# Side-chain replacements in an antibody Fv against a DUF6894 protein

How does an antibody fit a surface where oily and charged side chains lie side by side? It has to cover the nonpolar parts while leaving each charge either water or a suitable partner. That is the problem at this site on the DUF6894 domain-containing protein from Hyphomicrobium.

The target sequence, possibly one domain of the protein: MRYYFHLESGTNIHIDPRGVDFERRTDVINHASAMARDLGDDERWVGWSLRVIDEGNAEVFCVPIRASVLSTK

The starting Fv: VH: QVQLQQSGPRLVRPSQTLSLTCAISGDSVRNPANSWSWIRQSPSRGLEWLGRTVVSDIVANDYAVSVKSRITVNPDTSRNQFTLQLNSVTPEDTALYYCARSFTFLPSFDIWGQGTLVTVSS VL: QSALTQPASVSGSPGQSITISCTGTSSEFGPGDFVSWYQQHPDKAPKVLLYEVSKRSSGVSSRFSGSKSGNTASLTISGLQAEDQADYHCSSIASNKELVFGGGTKLTVL

The two are predicted to dock like this:
Amino acid sequence: MRYYFHLESGTNIHIDPRGVDFERRTDVINHASAMARDLGDDERWVGWSLRVIDEGNAEVFCVPIRASVLSTK
Amino acid sequence: QVQLQQSGPRLVRPSQTLSLTCAISGDSVRNPANSWSWIRQSPSRGLEWLGRTVVSDIVANDYAVSVKSRITVNPDTSRNQFTLQLNSVTPEDTALYYCARSFTFLPSFDIWGQGTLVTVSS
Amino acid sequence: QSALTQPASVSGSPGQSITISCTGTSSEFGPGDFVSWYQQHPDKAPKVLLYEVSKRSSGVSSRFSGSKSGNTASLTISGLQAEDQADYHCSSIASNKELVFGGGTKLTVL
């Protein structure tokens, strides 16, 4: 099934136009959590949220992007 | 500075597997905010996106419908590289092959490898 | 495989403005504004110029601009220079989520 990884901050939205295919829903949640952690190393996205939507437009997961404590050099 | 360096054989026989490697410097293949793609170019079909890998603790792959049954993209985090395997090749697979990086959420390829011309013939 | 339609060639003189079109069906352009443009010099890999229709990639001259109206996207190069002589490719995300490229346009600077 295809899942979309949108980025949101208040009224600002970055739409994922392609999505990524996953066989298992639990893998999607783990992958999104890892994405959010890695995005925390990029100050552009800190304070945004990663929202995961399935093909049927149902929300699967949403996780805030927080600055990585261990990412300093 | 991020660079992509390609390697692999330039001649492949029909029905065999085409295998290419893309080595990454200045970035990590294990960075799921970026995706790592293979794109090919031929005079008859121009540029064609083939597939990508997105790598965290979990590997997620996405392939073009036209090659989905024959393609595998494998990341190798220990060597910081990713590979293309295209099975059962025919002369129609003759092309200049590129690896490329994009932001996972933006289908725009900002870093490209140098290209590898692969010929499929007897 | 679908391909977006581009003119095979365009030409212009130094200092002029030229426009390269990229036309598709509604399904080839899909629901969003995810058009990218690439410049490719002979024997070189493509280089991204624009993304999301009109946004310039880092380090790209403001002489390059983009627009989209309906099912036609356009790349405009103002103040044409000799080094602009290259192939130009467009790309989009189709309704089926496939990445599609245009056939390419050879720009000649006379």
């Amino acid at each position: 099934m295809r899942y979309y990884f949108h980025l949101e901050s208040g009224t600002n939205i970055h739409i994922d136009p392609r999505g990524v295919d996953f066989e298992r829903r639990t893998d999607v949640i783990n992958h999104a959590s890892a994405m959010a952690r890695d995005l925390g190393d990029d100050e552009r996205w800190v304070g945004w949220s990663l929202r995961v939507i399935d093909e049927g437009n149902a929300e699967v997961f949403c996780v805030p992007i927080r600055a990585s404590v261990l990412s300093t050099k | 500075q991020v660079q992509l360096q390609q390697s692999g054989p330039r001649l492949v026989r029909p029905s065999q597997t085409l295998s290419l490697t893309c080595a990454i410097s200045g970035d990590s293949v294990r960075n799921p905010a970026n995706s790592w793609s293979w794109i090919r170019q031929s005079p008859s079909r121009g540029l064609e996106w083939l597939g990508r890998t997105v790598v965290s603790d979990i590997v997620a792959n996405d392939y073009a419908v036209s090659v989905k049954s024959r393609i595998t993209v494998n990341p190798d985090t220990s060597r910081n590289q990713f590979t293309l395997q295209l099975n059962s090749v025919t002369p129609e697979d003759t092309a200049l092959y590129y690896c490329a990086r994009s932001f996972t959420f933006l289908p725009s390829f900002d870093i490209w490898g140098q290209g590898t011309l692969v010929t499929v013939s007897s | 495989q679908s391909a977006l339609t581009q003119p095979a060639s365009v030409s212009g003189s130094p200092g002029q403005s030229i426009t390269i079109s990229c036309t598709g069906t509604s399904s080839e352009f899909g629901p969003g504004d995810f058009v990218s443009w690439y410049q490719q010099h002979p024997d070189k890999a493509p280089k991204v110029l624009l993304y999301e229709v009109s946004k310039r990639s880092s380090g790209v001259s403001s002489r390059f601009s983009g627009s989209k109206s309906g099912n036609t996207a356009s790349l405009t190069i103002s103040g044409l220079q000799a080094e602009d002589q290259a192939d130009y490719h467009c790309s989009s995300i189709a309704s089926n989520k496939e990445l599609v490229f245009g056939g390419g346009t050879k720009l000649t600077v006379l």

Binder residues are marked VH or VL, and numbering runs sequentially along each chain rather than by an antibody scheme. All structures and effects on affinity here are inferred from computed predictions, not measured.

## VH proline 32 to tyrosine and phenylalanine 105 to aspartate

What happens when tyrosine takes VH position 32 and aspartate takes VH position 105? Affinity is expected to fall sharply, and no reliable binding pose emerges. In the starting design, VH Pro32 in CDR-H1 rests on the target's helical Ala34, Met35 and Asp38, while VH Phe105 in CDR-H3 nestles among target Phe5, Leu7, Met35, Leu39 and Leu50. A charge in that oily patch is probably costly, though either replacement could be responsible.

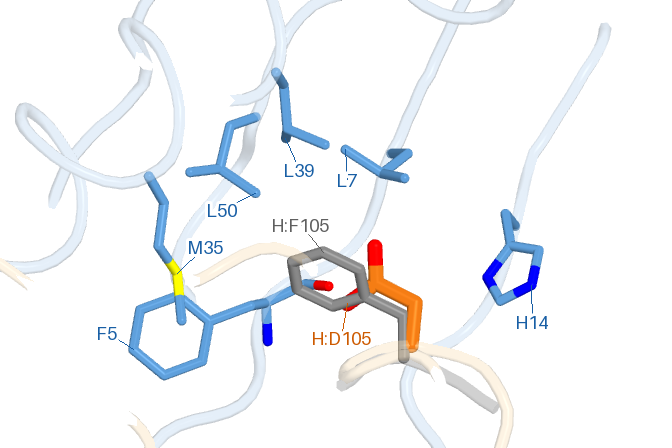
VH phenylalanine 105 to aspartate is overlaid on the earlier pose, with the old side chain gray, the new one orange, and target Phe5, Leu7, His14, Met35, Leu39 and Leu50 blue. The close-ups each come from a single predicted structure, whose polar contacts are dashed; the text follows the consensus of the predictions, so the two can differ.

## VH asparagine 31 to serine

How does the shorter serine fare in place of VH Asn31? It is expected to enhance affinity greatly, and this design becomes the running best. Asparagine only grazes target Asp38, whereas serine hydrogen-bonds to it, and VH Ala33 adds a backbone hydrogen bond to the same residue. The smaller side chain may let CDR-H1 settle against the helix, even as VH Phe105 loses touch with target Phe5 and Leu50.

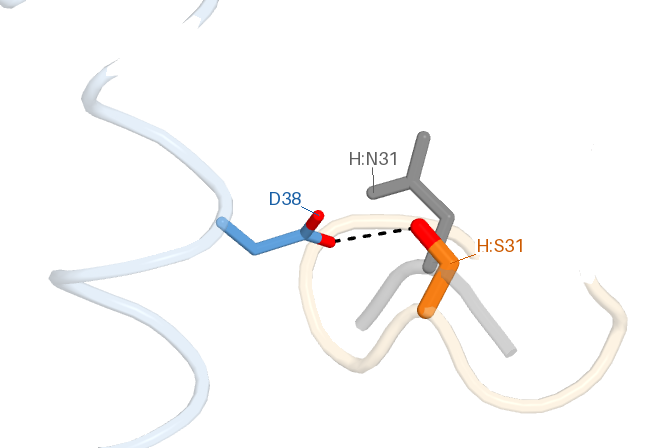
VH asparagine 31 to serine appears beside target Asp38.

## VH proline 32 to arginine

What does arginine do in place of VH Pro32, near target Asp38? This replacement is expected to reduce affinity. Arginine forms a salt bridge and a backbone hydrogen bond with that aspartate, but VH Ser31 and Ala33 lose their hold on it. The long side chain seems to disturb the loop more than its charge repays.

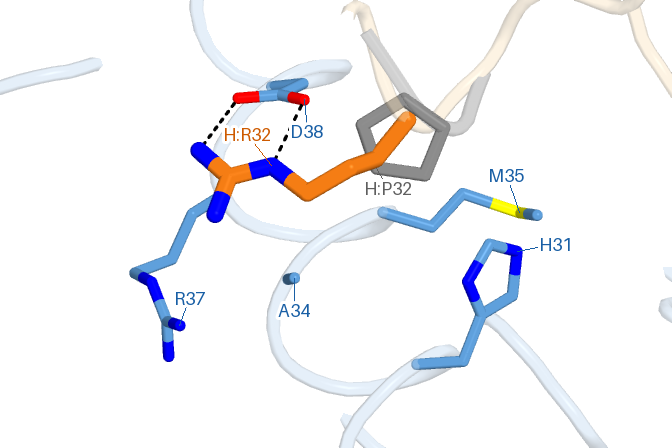
VH proline 32 to arginine is shown with target His31, Ala34, Met35, Arg37 and Asp38.

## VH alanine 60 to valine

Does it matter if VH Ala60 in CDR-H2 grows to valine? Predicted affinity stays about the same, so alanine remains. Valine keeps the contact with target Phe22 and also reaches target Val20, but the extra nonpolar contact brings no evident benefit.

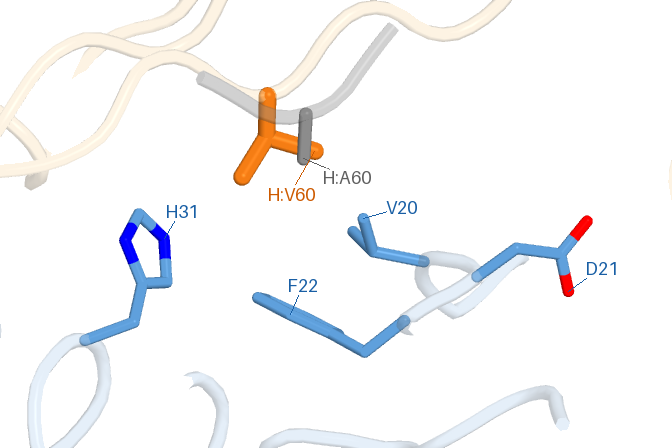
VH alanine 60 to valine sits near target Val20, Asp21, Phe22 and His31.

## VL lysine 97 to glycine

What follows from cutting VL Lys97 in CDR-L3 back to glycine? Enhanced affinity is expected, and glycine joins VH Ser31 in the running best. Lysine's contact with target Tyr4 goes, while the backbone hydrogen bond to target Arg18 survives. That arginine gains a salt bridge with VL Glu98, a backbone hydrogen bond with VH Tyr63 and packing from VH Asp62. Removing a nearby positive charge, or freeing the backbone, may help the binder gather around it.

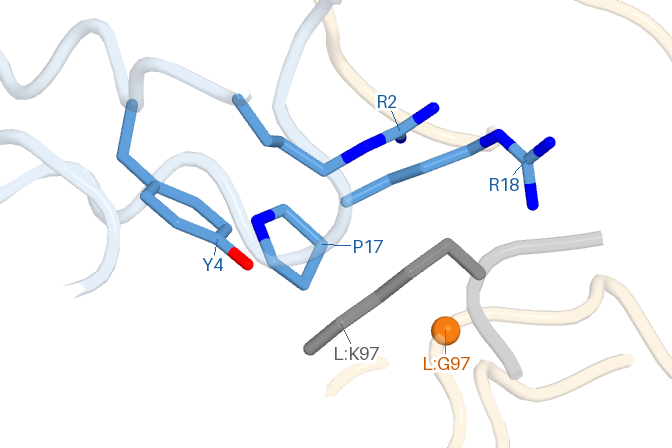
VL lysine 97 to glycine is drawn with target Arg2, Tyr4, Pro17 and Arg18.

## VH alanine 60 to valine and VL phenylalanine 34 to tyrosine

How does valine at VH position 60 combine with tyrosine at VL position 34? The pair is expected to reduce affinity. Valine again reaches target Val20. In CDR-L1, VL Phe34 lies against target Ile15 and Pro17; tyrosine instead meets target His14 and Pro17 and hydrogen-bonds to the backbone of target Ile15. Contacts lost elsewhere, including VH Ile58 with target Phe22, may outweigh these gains.

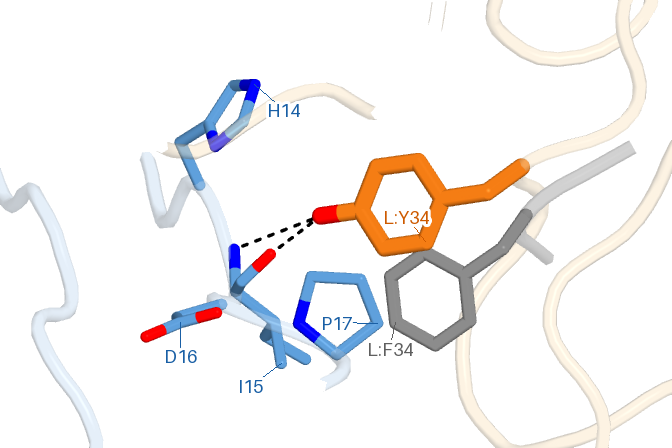
VL phenylalanine 34 to tyrosine faces target His14, Ile15, Asp16 and Pro17.

## VL isoleucine 93 to alanine and glutamate 98 to aspartate

What if VL Ile93 shrinks to alanine and VL Glu98 to aspartate? A large reduction in affinity is expected. Yet in CDR-L3 the alanine still touches target Pro17, and the aspartate keeps the salt bridge to target Arg18. The contacts do not explain this result.

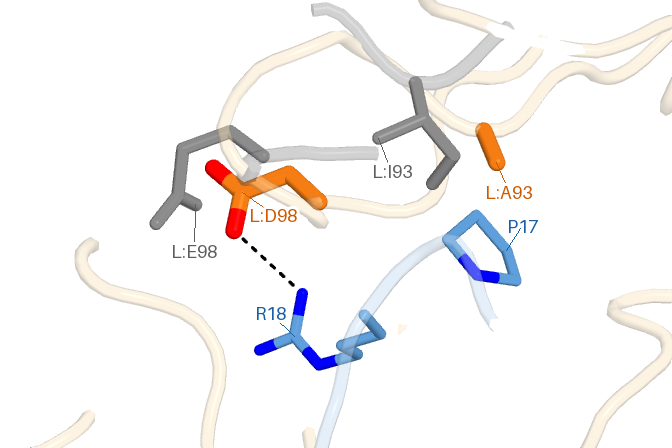
VL isoleucine 93 to alanine and glutamate 98 to aspartate appear with target Pro17 and Arg18.

## VH alanine 60 to valine, with VL Gly97 present

How does valine alone fare at VH position 60 in the current running best? Here it is expected to reduce affinity. It adds target Val20 to the existing contact with target Phe22 and loses nothing, so the cause is unclear. Valine could therefore account for the decline when it is paired with VL Tyr34.

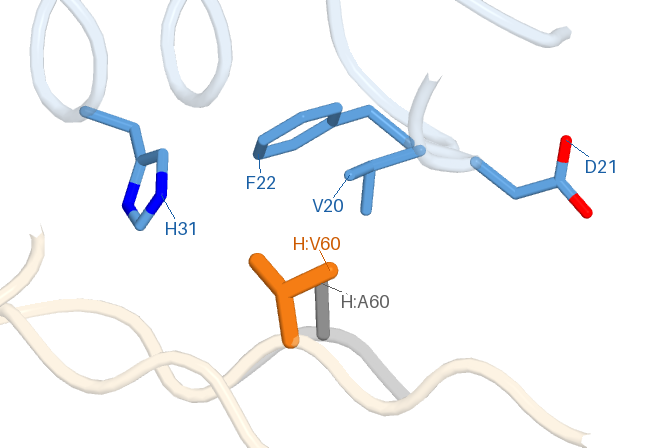
VH alanine 60 to valine is shown beside target Val20, Asp21, Phe22 and His31.

## VL glutamate 52 to glutamine

What comes of exchanging VL Glu52 in CDR-L2 for neutral glutamine? Reduced affinity is expected. Glutamate hydrogen-bonds to target His14, which glutamine merely brushes. The carboxylate is probably the better partner, and a new backbone hydrogen bond between VH Phe105 and that histidine apparently does not compensate.

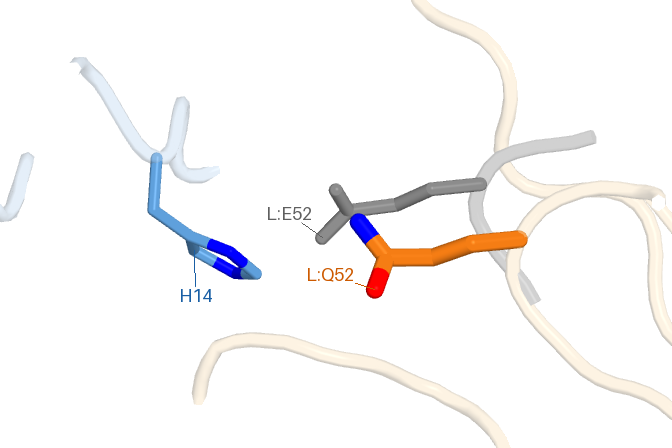
VL glutamate 52 to glutamine lies next to target His14.

## VH isoleucine 58 to arginine

How does arginine suit the place of VH Ile58 in CDR-H2? It is expected to reduce affinity greatly. Isoleucine leans on target Phe22 and Asp27. Arginine makes a salt bridge with the aspartate, but gives up the aromatic contact and brings its charge close to target Arg24, both plausible costs.

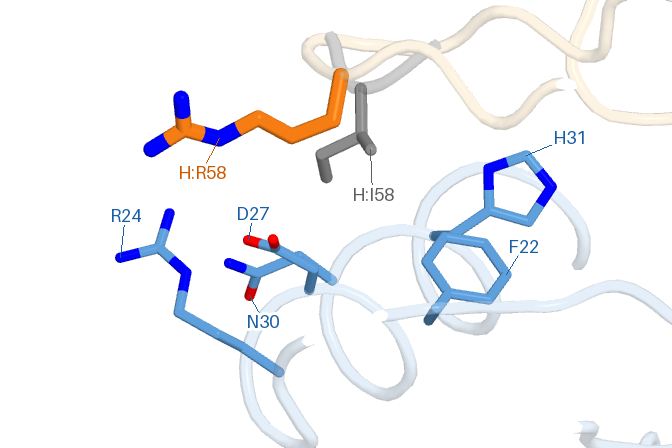
VH isoleucine 58 to arginine is drawn among target Phe22, Arg24, Asp27, Asn30 and His31.

## VH proline 32 to tryptophan

What about tryptophan in place of VH Pro32? Predicted affinity drops steeply. The large ring retains proline's partners and reaches target His31, and a backbone hydrogen bond to target Asp38 appears. However, VH Ala33 no longer fits snugly against target Asp38 and Leu39, suggesting that bulk here displaces the neighboring residue.

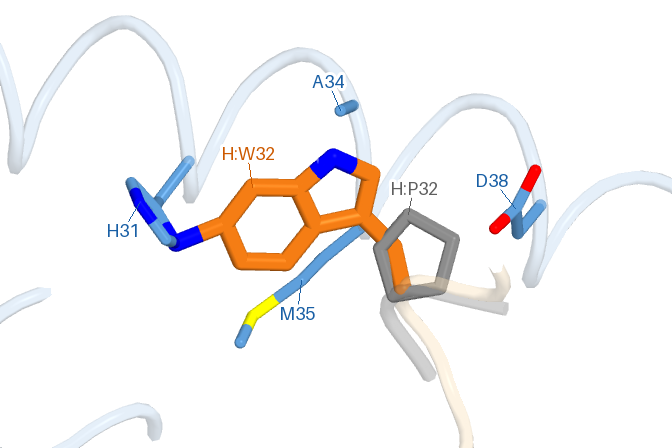
VH proline 32 to tryptophan faces target His31, Ala34, Met35 and Asp38.

## VH isoleucine 58 to glutamate and leucine 106 to isoleucine

What results when VH Ile58 becomes glutamate and VH Leu106 becomes isoleucine? Together they are expected to reduce affinity severely. Glutamate loses target Phe22 and sits near the like charge of target Asp27, while VH residue 106 touches target His14 either way. VH Ala33 and Phe103 also lose contacts. Glutamate is the likelier cause, though this design does not isolate it.

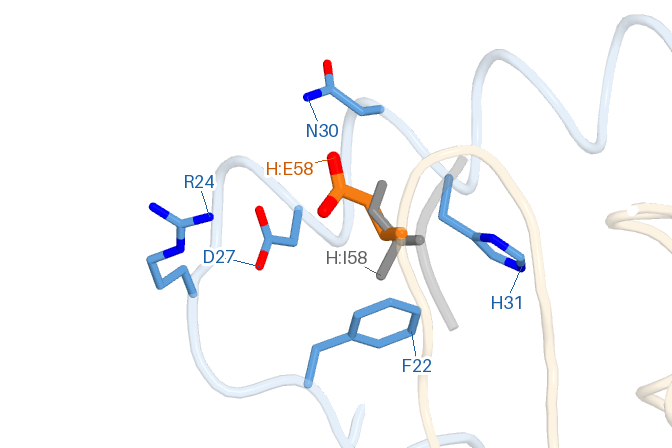
VH isoleucine 58 to glutamate appears with target Phe22, Arg24, Asp27, Asn30 and His31.

## VH alanine 60 to valine and phenylalanine 109 to aspartate

What does valine at VH position 60 do alongside aspartate at VH position 109? This design is expected to enhance affinity, and both replacements enter the running best. VH Phe109 in CDR-H3 has no consistent target partner, whereas aspartate forms a salt bridge with target Arg44. Valine reaches target Val20 as before, and some contacts with target Arg18 lapse, including VL Glu98's salt bridge. Since valine alone is unfavorable on the same background, the aspartate probably drives the gain.

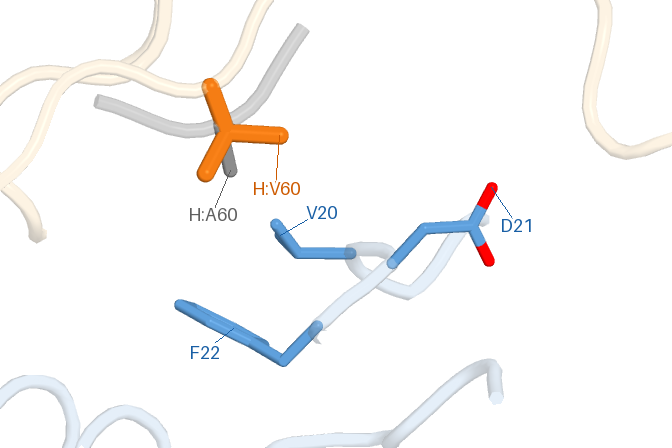
VH alanine 60 to valine is shown with target Val20, Asp21 and Phe22.

## VH aspartate 57 to proline and VL phenylalanine 34 to tyrosine

How do proline at VH position 57 and tyrosine at VL position 34 fare together? Much lower affinity is expected, and the complex cannot be modelled with confidence. Beforehand, VH Asp57 skims target Asn30, and VL Phe34 covers target Ile15 and Pro17. Proline might distort CDR-H2, but without a dependable structure that remains conjecture.

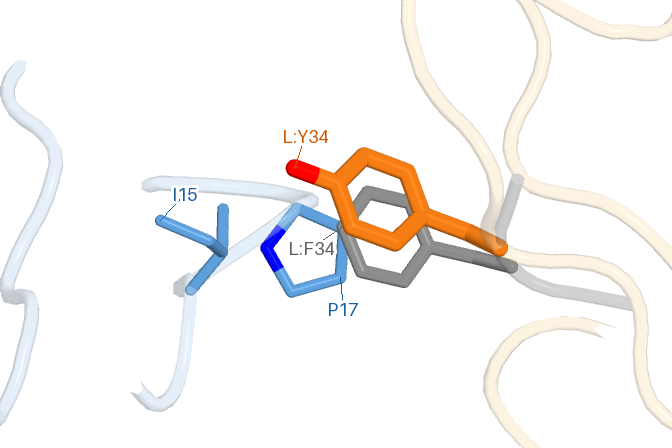
VL phenylalanine 34 to tyrosine is drawn with target Ile15 and Pro17.

## VL phenylalanine 34 to tyrosine and leucine 99 to phenylalanine

And if that VL tyrosine comes with phenylalanine in place of VL Leu99? The combination is expected to reduce affinity greatly. Tyrosine keeps target Ile15 and Pro17, and the new CDR-L3 ring presses on target Arg18, which leucine scarcely reaches. Some polar contacts return, but VH Thr104 loses target Asp16 and Met35. Added bulk may shift the fit, although neither replacement can be singled out.

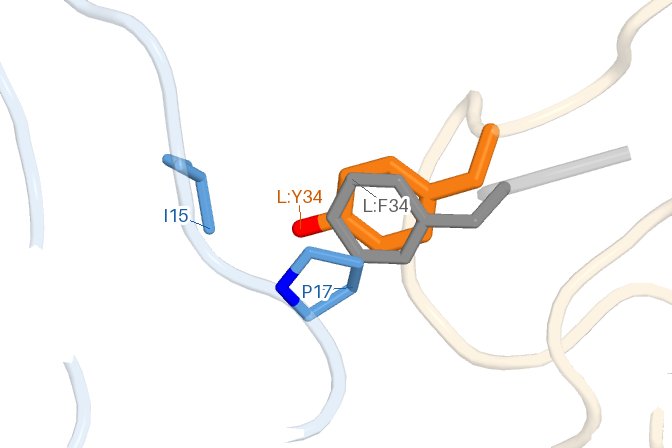
VL phenylalanine 34 to tyrosine sits beside target Ile15 and Pro17.

## VH proline 32 to alanine

What changes when VH Pro32 becomes alanine? Affinity is expected to hold roughly steady, and proline stays. Alanine still touches target Ala34 and Met35, and makes a backbone hydrogen bond to target Asp38 that may offset the one VH Ser31 loses. Set beside arginine and tryptophan, this suggests that small size matters more here than proline's ring.

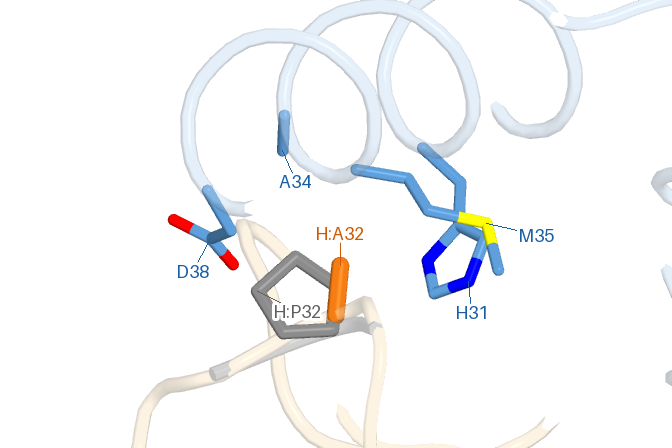
VH proline 32 to alanine appears with target His31, Ala34, Met35 and Asp38.

## Which design comes out ahead?

The best design carries VH asparagine 31 to serine, VH alanine 60 to valine, VH phenylalanine 109 to aspartate and VL lysine 97 to glycine. Its interface is confidently modelled, and its expected affinity is far above that of the start.

Its sequence: VH: QVQLQQSGPRLVRPSQTLSLTCAISGDSVRSPANSWSWIRQSPSRGLEWLGRTVVSDIVVNDYAVSVKSRITVNPDTSRNQFTLQLNSVTPEDTALYYCARSFTFLPSDDIWGQGTLVTVSS VL: QSALTQPASVSGSPGQSITISCTGTSSEFGPGDFVSWYQQHPDKAPKVLLYEVSKRSSGVSSRFSGSKSGNTASLTISGLQAEDQADYHCSSIASNGELVFGGGTKLTVL

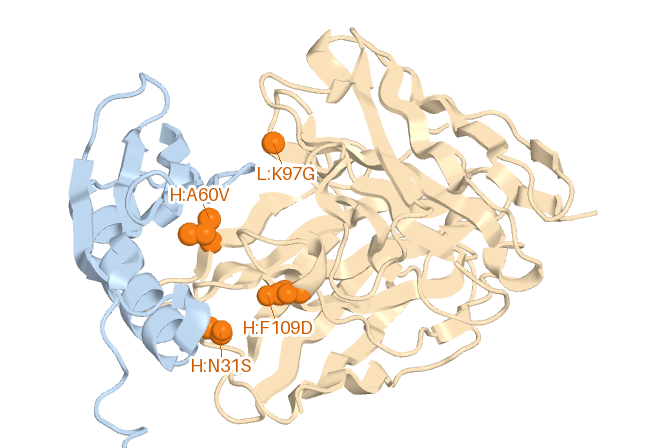
The final complex shows the target in pale blue and the binder in pale orange, with side chains that differ from the start as orange spheres.

## What does this target want from a binder?

The predictions favor an aromatic center, with VH Phe103 against target Leu39 and Trp45, and VH Phe105 in the patch around target Leu7 and Met35. Nonpolar side chains flank it: VH Ile58 on target Phe22, and VL Phe34 on target Ile15 and Pro17. Valine at VH position 60 shows no benefit alone.

Around these, they favor partners for the target's polar groups: a small hydrogen-bonding residue at VH position 31 and a compact neighbor at VH position 32 for target Asp38, an acid at VH position 109 for target Arg44, and glutamate at VL position 52 near target His14. VH Asp62 pairs with target Arg2 and Arg18, and glycine suffices for the backbone bond from VL position 97.

They disfavor bulk at VH position 32 and charge at VH position 58. Designs with VH Asp105, VL Tyr34, or shortened VL residues 93 and 98 also fare poorly, though these occur only in combinations. A new salt bridge is no guarantee of higher predicted affinity when it unsettles the fit already there.